The target is phosphoenolpyruvate--glycerone phosphotransferase from Thermomicrobium sp., or possibly one domain of it.

Target sequence: MVGLVIVSHSAKIAEGTREFALEMVKGVVPIYAVGGVEGDRLGTDVTKILEALQAALAEADDVLVLGDLGSSLLGARTAIELLDERARQRVRISQAALVEGAVIAAIEASVGKSRDEVEAAARQAVSVVKSAL

Starting nanobody, numbered sequentially along the chain: QVQLVESGGRLVQTGGSLRLSCAASGDTSNIKVMGWFRQAPGKEREFVAAIEVRTGSTYYADSVAGRFTISRDNAKNTVALQMNSLKPEDTAIYYCAAIEEDEDGKVTRYWGQGTQVTVSS

Predicted complex (target, then binder):
């Protein structure tokens, strides 16, 4: 089972993205949202990302991380360095678009696709779901 | 480069307390998180605790939550681990770690040499 960690500078963006993805798969995929810093301010906190990673790893075999901007993904890379060696190998950061990627990743994870397949689908999500535009 | 030096490891009895310290030196301006790992004989190195430098937020492994406290002192280049209610399974070499994010977005992890903690029955 592939789990998802959604990282955003905004707690509201991360949670809204999580809720949308979960709705599409009826809640059967482990999805964690993390974002913001103390006092509802925008930003990222490495220890909060680490907490989300550990929670996802407890429920899934592999974890895919999606972020809003490169600085959120940098924070995720930093948090990954705090994982045990075996756990670190189970986490991958994706450059997929946040909302579209999370929705498609959740759907693919829900049907038992591998982490490589889930991540590849997530990277293609924008062209697939918005191709009629 | 960052150098980390741990101190404070020793033999203590079950139920005892111990405080470890880690001093960071070199170019520490880009350190974003500091923490502690440990390695028991025959086991892999495992996460113990971390503190985010900018926010002061902390995170602990379940096995030590409520017994260990990570903190930074006034120097900001020193991190400590207060270990209370020690158990024999806490016996390990404790390693300080620091994670640097440089201006180019490169993430680098630094380790100390380790300090031995032994908890006797």
């Amino acid at each position: 089972m592939v789990g998802l960690v959604i990282v955003s500078h905004s707690a509201k963006i991360a949670e809204g993205t999580r809720e949308f993805a979960l709705e599409m798969v009826k809640g059967v995929v482990p999805i964690y949202a993390v974002g913001g810093v103390e006092g509802d301010r925008l930003g990222t906190d490495v220890t909060k990302i680490l907490e989300a990673l550990q929670a996802a790893l407890a429920e899934a075999d592999d974890v895919l991380v999606l972020g809003d901007l490169g600085s959120s993904l940098l924070g995720a890379r930093t948090a990954i360095e705090l994982l045990d060696e075996r756990a670190r190998q189970r986490v991958r950061i994706s450059q997929a678009a946040l909302v579209e990627g999370a929705v498609i990743a959740a759907i693919e994870a829900s049907v038992g696709k591998s982490r490589d397949e889930v991540e590849a689908a997530a990277r293609q999500a924008v062209s697939v779901v918005k191709s009629a535009l | 480069q960052v150098q980390l030096v741990e101190s404070g490891g020793r033999l203590v009895q079950t139920g005892g307390s111990l405080r470890l310290s880690c001093a960071a030196s070199g170019d520490t301006s880009n350190i974003k998180v500091m923490g502690w790992f440990r390695q028991a004989p025959g086991k892999e190195r495992e996460f113990v605790a971390a503190i985010e430098v900018r926010t002061g937020s902390t995170y602990y492994a379940d096995s030590v939550a409520g017994r260990f406290t990570i903190s930074r002192d006034n120097a900001k280049n020193t991190v400590a681990l207060q270990m209370n209610s020690l158990k024999p399974e806490d016996t390990a070499i404790y390693y300080c770690a620091a994670i640097e994010e440089d201006e180019d977005g490169k993430v680098t992890r630094y380790w100390g040499q380790g300090t031995q903690v032994t908890v006797s029955s």

All structures and binding effects described here are computed, not measured.

## Variant 1: V107R

The binder's Val107, in CDR3, rests against the target's Arg77. If we drop V107R from the panel, do we miss a better binder?

Result: No, predicted binding declines sharply. The variant finds no reliable pose, probably because it brings a long, positive side chain up against another arginine. The starting design remains the current lead.

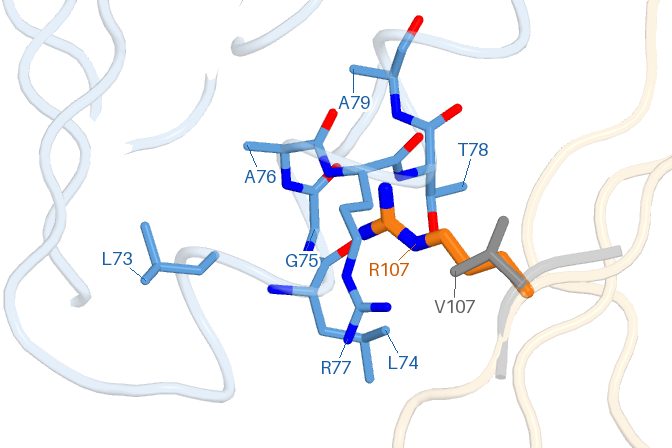
V107R laid onto the earlier pose near Leu74, Arg77 and Thr78, with the old side chain gray, the new one orange and target residues blue. Each close-up shows one of several predicted models, with close polar atoms joined by dashes; some don't hold up in repeat predictions, and the text doesn't count them.

## Variant 2: V33A

In CDR1, the binder's Val33 contacts the target's Val46 and Leu82. What would you expect from V33A?

Result: Expect stronger binding. Ala33 only grazes Val46, Thr78 and Leu82, so the contacts do not explain the gain, though a smaller side chain may relieve crowding. This variant becomes the current lead.

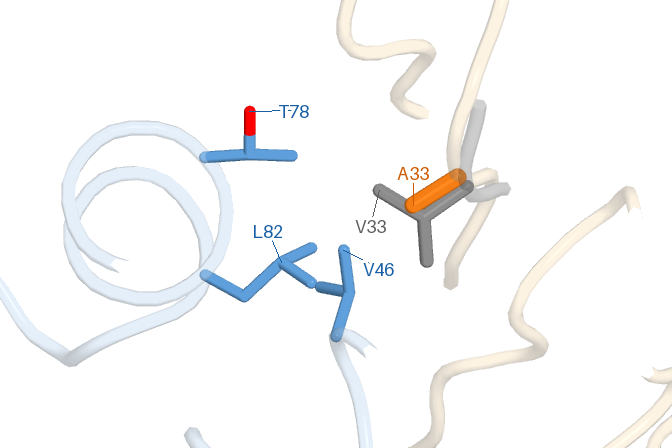
V33A with the target's Val46, Thr78 and Leu82.

## Variant 3: Y59Q/E101K

The binder's Tyr59, in CDR2, lies across the target's Thr47, Leu50, Glu51 and Gln54. Its Glu101, in CDR3, touches Leu74 and Thr78 and hydrogen-bonds to the latter. Is Y59Q/E101K a gain or a loss?

Result: A large predicted loss. Gln59 keeps three contacts and hydrogen-bonds to Gln54, but Lys101 scarcely reaches Leu74 or Thr78. The binder's Phe47 also leaves Leu82, and its Glu52 leaves Asp45. Either the missing ring or the reversed charge could be responsible.

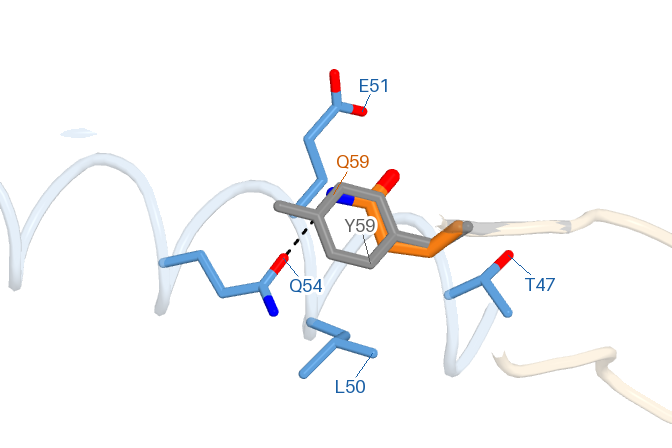
Y59Q with the target's Thr47, Leu50, Glu51 and Gln54.

## Variant 4: E52D

The binder's Glu52, in CDR2, sits against the target's Val46 and the similarly charged Asp45. What does E52D do to affinity?

Result: It raises predicted affinity. Asp52 is still beside Asp45, but now hydrogen-bonds to the backbone of Val46, and the binder's Ala33 settles against Val46 too. The shorter side chain seems to place its carboxylate better. E52D joins V33A in the current lead.

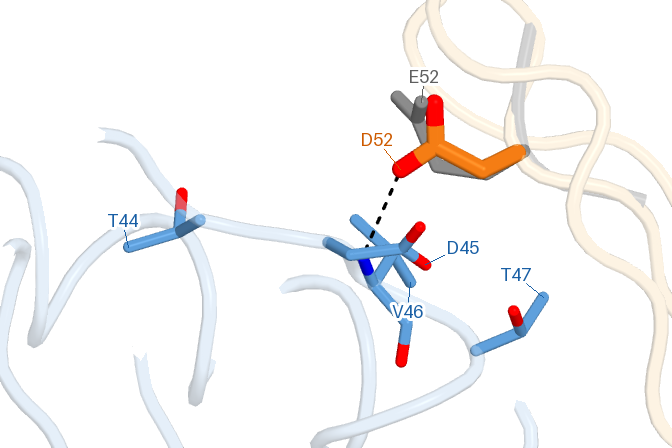
E52D with the target's Thr44, Asp45, Val46 and Thr47.

## Variant 5: R54H

In the current lead, Arg54 of CDR2 only brushes the target's Thr44. Would skipping R54H cost us a better binder?

Result: No, it is predicted to bind about the same. His54 makes no lasting contact, and arginine apparently had little to lose here. Arg54 stays.

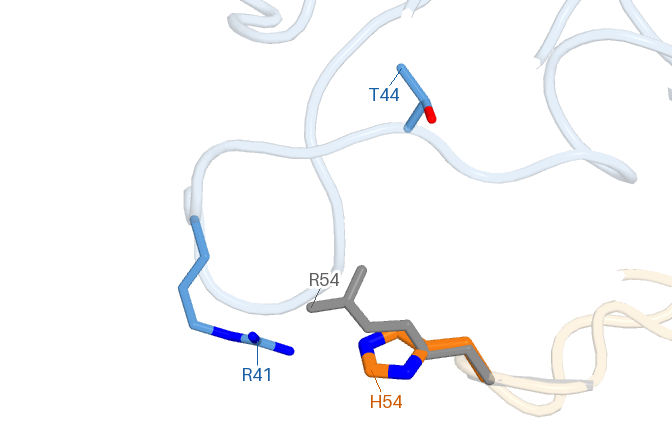
R54H with the target's Arg41 and Thr44.

## Variant 6: V107I

Back to the binder's Val107 and its contact with the target's Arg77. What should we expect if V107I is applied?

Result: Expect roughly unchanged binding. Ile107 keeps the contact, although the binder's Glu101 loses its hydrogen bond to Thr78. This spot seems to accept a slightly larger side chain that is uncharged. Valine is retained.

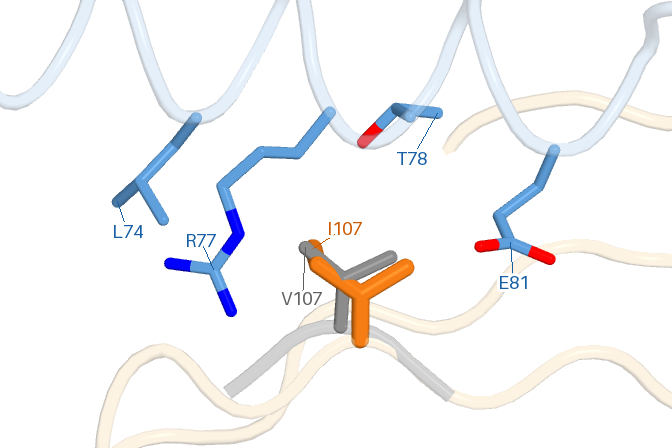
V107I with the target's Leu74, Arg77, Thr78 and Glu81.

## Variant 7: D52L/E101Y

The binder's Asp52 touches the target's Asp45 and bonds to the Val46 backbone, while its Glu101 touches Leu74 and bonds to Thr78. Would you call D52L/E101Y a gain or a loss?

Result: Seemingly a heavy loss, with no convincing modelled pose. Leucine's side chain cannot make the backbone hydrogen bond, which makes it a suspect, but this pair alone cannot tell us which substitution matters.

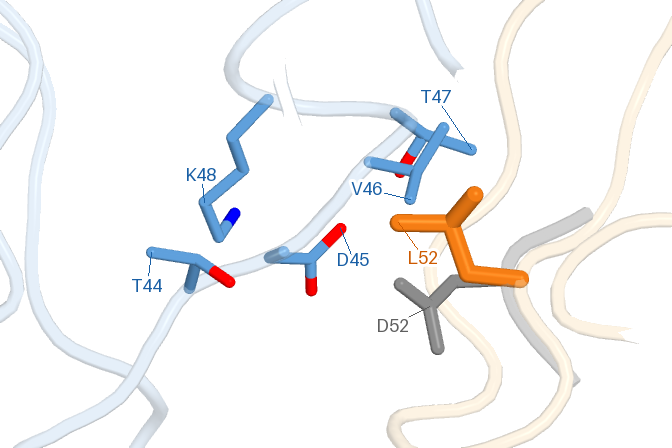
D52L laid onto the earlier pose beside the target's Asp45, Val46 and Thr47.

## Variant 8: S57N

The binder's Ser57, in CDR2, hydrogen-bonds to the target's Asp45 and, through its backbone, to Thr47. How does S57N affect affinity?

Result: Predicted affinity is about unchanged. Asn57 rests on Asp45 and bonds to both it and Glu38, but the Thr47 bond is gone. This looks like an even trade between small polar residues, and Ser57 stays.

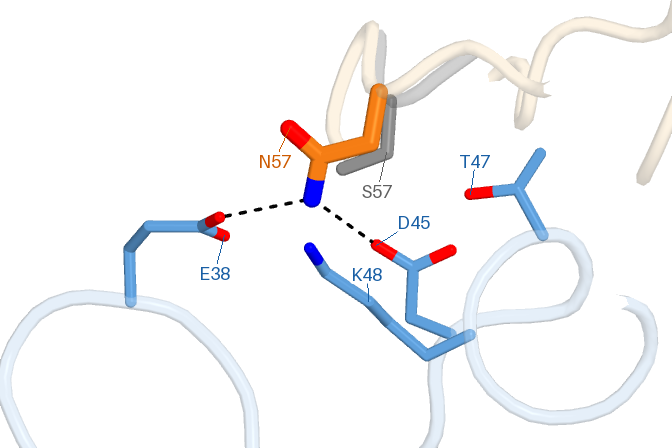
S57N with the target's Glu38, Asp45, Thr47 and Lys48.

## Variant 9: D52N

The binder's Asp52 holds the target's Val46 backbone while sitting near the negative charge of Asp45. Would leaving out D52N mean missing a better binder?

Result: No, predicted binding falls steeply, and no dependable pose emerges. Asparagine keeps the size and removes the apparent repulsion, yet that does not help. The carboxylate itself seems to matter, perhaps as the stronger acceptor for a backbone NH.

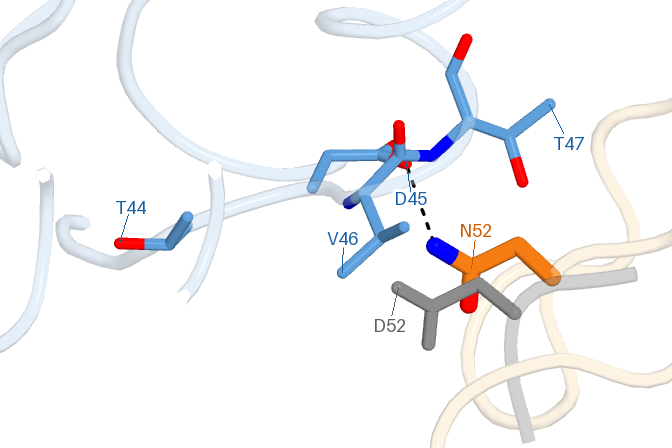
D52N with the target's Thr44, Asp45, Val46 and Thr47.

## Variant 10: D52L/G105D

Asp52 again starts with its bond to the target's Val46, and the binder's Gly105, in CDR3, just skims Leu74 and Arg77. What do you expect of D52L/G105D?

Result: Expect much weaker binding. The model cannot place this variant with confidence. Both pairs containing Leu52 now fare badly, which points toward the lost aspartate without clearing G105D.

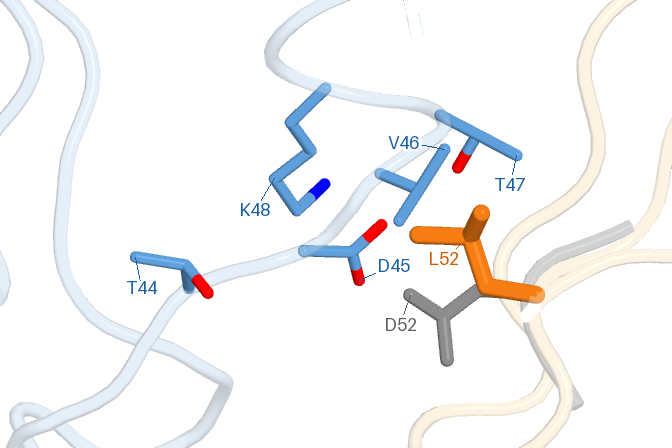
D52L laid onto the earlier pose near the target's Thr44, Asp45 and Val46.

## Variant 11: E101Y

The binder's Glu101 contacts the target's Leu74 and hydrogen-bonds to Thr78. Is E101Y by itself a gain or a loss?

Result: Neither; the prediction is a wash. Tyr101 keeps the Leu74 contact without the hydrogen bond, and the binder's framework Glu44 slips off Arg86. The Thr78 bond appears dispensable, and D52L becomes the likely cause of the loss in variant 7. Glu101 stays.

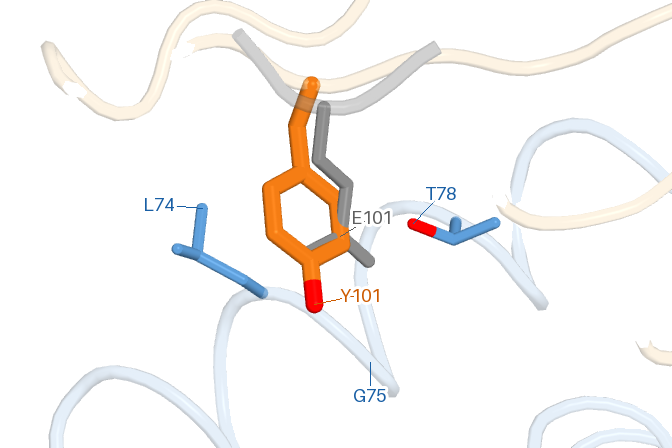
E101Y with the target's Leu74, Gly75 and Thr78.

## Variant 12: D52Y/S57R

The binder's Asp52 and Ser57 both meet the target's Asp45, and they bond to Val46 and Thr47 respectively. What does D52Y/S57R do to affinity?

Result: It greatly lowers predicted affinity, leaving no trustworthy pose. Two large side chains may crowd this stretch of the target. Losing Asp52 could be enough, though the effect of Arg57 is not isolated.

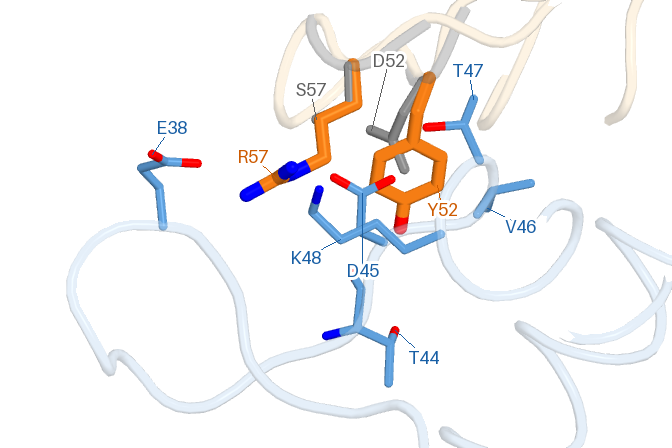
D52Y/S57R laid onto the earlier pose near the target's Glu38, Asp45, Val46 and Thr47.

## Variant 13: G105D

The binder's Gly105 makes only glancing contact with the target's Leu74 and Arg77. If we set aside G105D alone, do we pass up an improvement?

Result: No, computed binding is about the same. Asp105 gains a hydrogen bond to Arg77 involving the backbone, to no clear benefit, and is not carried forward. Its harmlessness here suggests that D52L also drives the loss in variant 10.

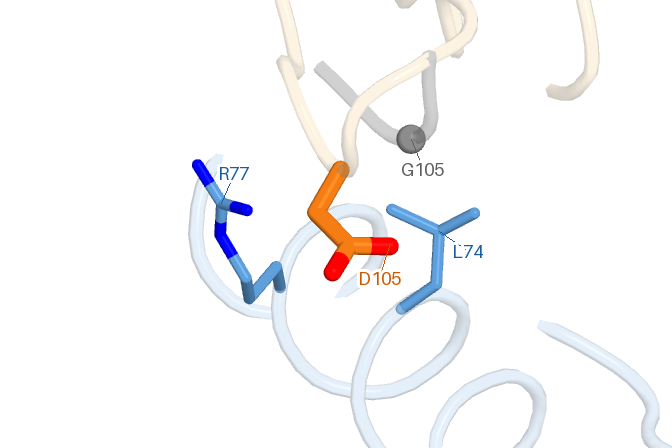
G105D with the target's Leu74 and Arg77.

## Variant 14: K32R/G105M

The binder's Lys32, in CDR1, hardly reaches the target's Thr78, and its Gly105 is just as loosely engaged with Leu74 and Arg77. What would you expect from K32R/G105M?

Result: Expect stronger binding. Arg32 hydrogen-bonds to the backbone and side chain of Thr44 and lies against Val46 and Thr78, while Met105 covers Gly70 and Leu74. The binder's Val107 adds contacts with Thr78 and Glu81, its Asp52 shifts its packing from Asp45 to Val46, and its Ala33 eases off Val46.

Arginine's extra hydrogen-bond donors and methionine's flexible nonpolar chain plausibly engage underused surface, but we cannot divide the credit. Both enter the current lead.

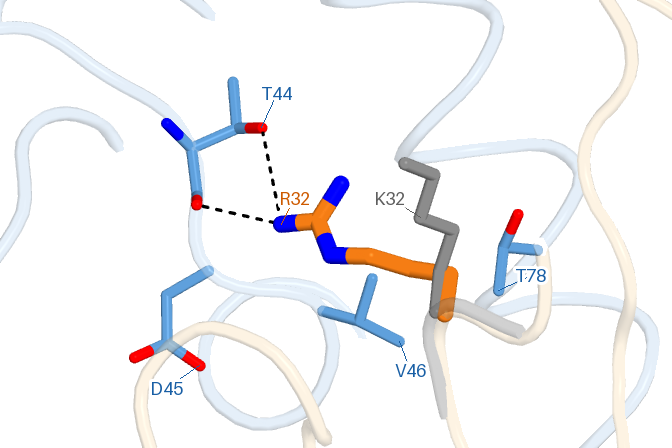
K32R with the target's Thr44, Asp45, Val46 and Thr78.

## Variant 15: I99T

In CDR3, the binder's Ile99 nestles against the target's Thr78, Glu81 and Leu82. In your view, is I99T a gain or a loss?

Result: A severe predicted loss, with no well-defined pose. Threonine is branched like isoleucine but smaller and polar, so it probably leaves this largely nonpolar contact underfilled.

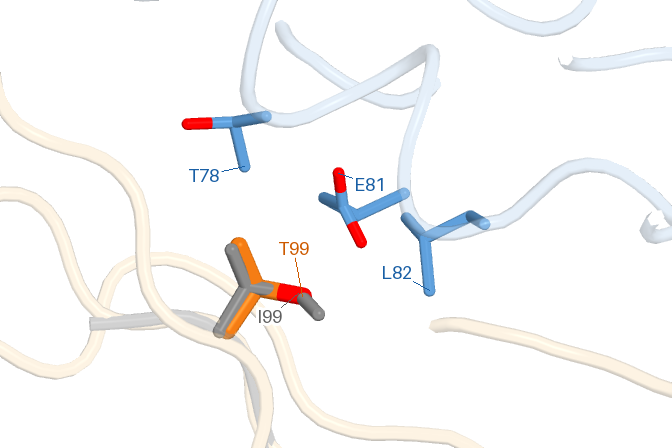
I99T laid onto the earlier pose with the target's Thr78, Glu81 and Leu82.

## Variant 16: R32Y/E101F

The binder's Arg32 bonds to the target's Thr44 and touches Val46 and Thr78, while its Glu101 meets Leu74 and Thr78. What happens to affinity with R32Y/E101F?

Result: Predicted affinity drops a long way. Tyr32 holds no stable contact, Phe101 keeps only Leu74, and the binder's Val107 loses Thr78. Since an aromatic residue at 101 was tolerated earlier, losing Arg32 is the likelier cause, though neither substitution is tested alone.

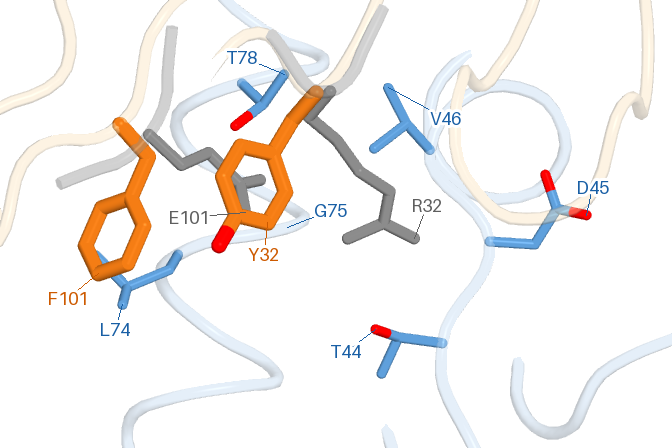
R32Y/E101F with the target's Thr44, Val46, Leu74 and Thr78.

## Variant 17: T58V/Y59F

In CDR2, the binder's Thr58 lightly touches the target's Thr47, and its Tyr59 spans Thr47, Leu50, Glu51 and Gln54. Would discarding T58V/Y59F lose us a better binder?

Result: No, modelled binding is about level. Val58 is just as peripheral, and Phe59 keeps all four contacts. Neither hydroxyl seems necessary, so the ring at 59 probably does the work. The current lead stands.

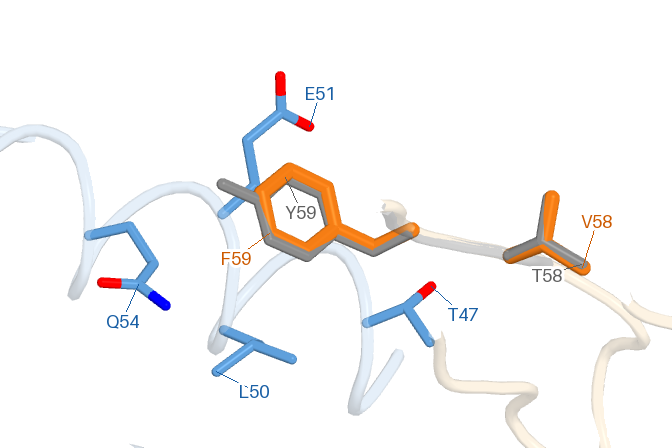
T58V/Y59F with the target's Thr47, Leu50, Glu51 and Gln54.

## Variant 18: A50L

The binder's Ala50, in CDR2, sits against the target's Leu82. What should we expect from A50L?

Result: Expect far weaker binding. Leu50 reaches the target's Val46, Thr47, Leu50 and Leu82, and the binder's Ser57 gains contact with Thr47. But the binder's Phe47 loses its backbone hydrogen bond to Asp84, and Asp52 no longer packs against Val46. The added bulk probably wedges the surfaces apart, so alanine is kept.

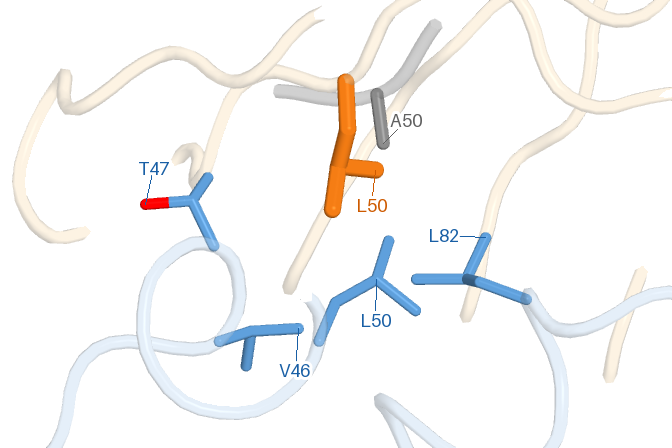
A50L with the target's Val46, Thr47, Leu50 and Leu82.

## What the target wants

The best design carries K32R/V33A/E52D/G105M. It is predicted to bind far better than the start, with a confidently modelled interface.

Final sequence: QVQLVESGGRLVQTGGSLRLSCAASGDTSNIRAMGWFRQAPGKEREFVAAIDVRTGSTYYADSVAGRFTISRDNAKNTVALQMNSLKPEDTAIYYCAAIEEDEDMKVTRYWGQGTQVTVSS

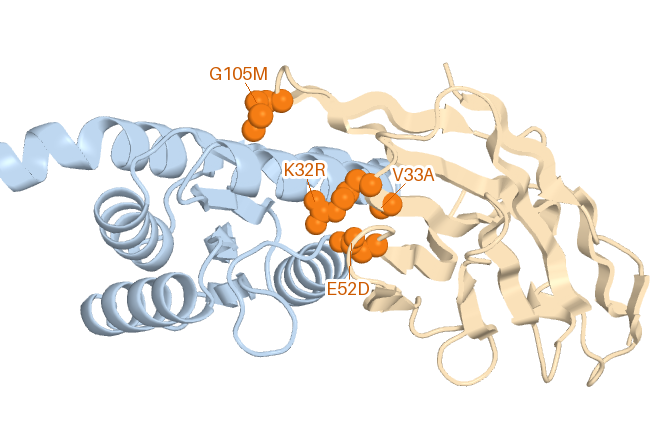
The final complex, with the target pale blue, the binder pale orange and side chains that differ from the start as orange spheres.

Along the target's Thr44 to Val46, the predictions favor well-placed hydrogen bonds. The binder's Asp52 holds the Val46 backbone, Arg32 engages Thr44, and Thr55 and Ser57 bond to Asp45. Aspartate is preferred at 52 despite the like charge nearby.

On the target's helices, they favor nonpolar packing of the right size. The binder's Phe37, Phe47, Ala50 and Ile99 surround Leu82, an aromatic ring at 59 covers the target's Leu50, Met105 meets Leu74, and valine or isoleucine at 107 lies on Arg77. Salt bridges from the binder's Arg109 to Glu81 and its Glu44 to Arg86 complete the interface, though no variant tests them.

Positions 33 and 50 do best small, while 54, 57 and 58 accept the modest substitutions tried, and 101 accepts tyrosine. The predictions argue against replacing Asp52, even with asparagine, and against leucine at 50, threonine at 99 and arginine at 107. Tyrosine at 32 and Y59Q/E101K also warrant caution, although that evidence comes only from paired substitutions.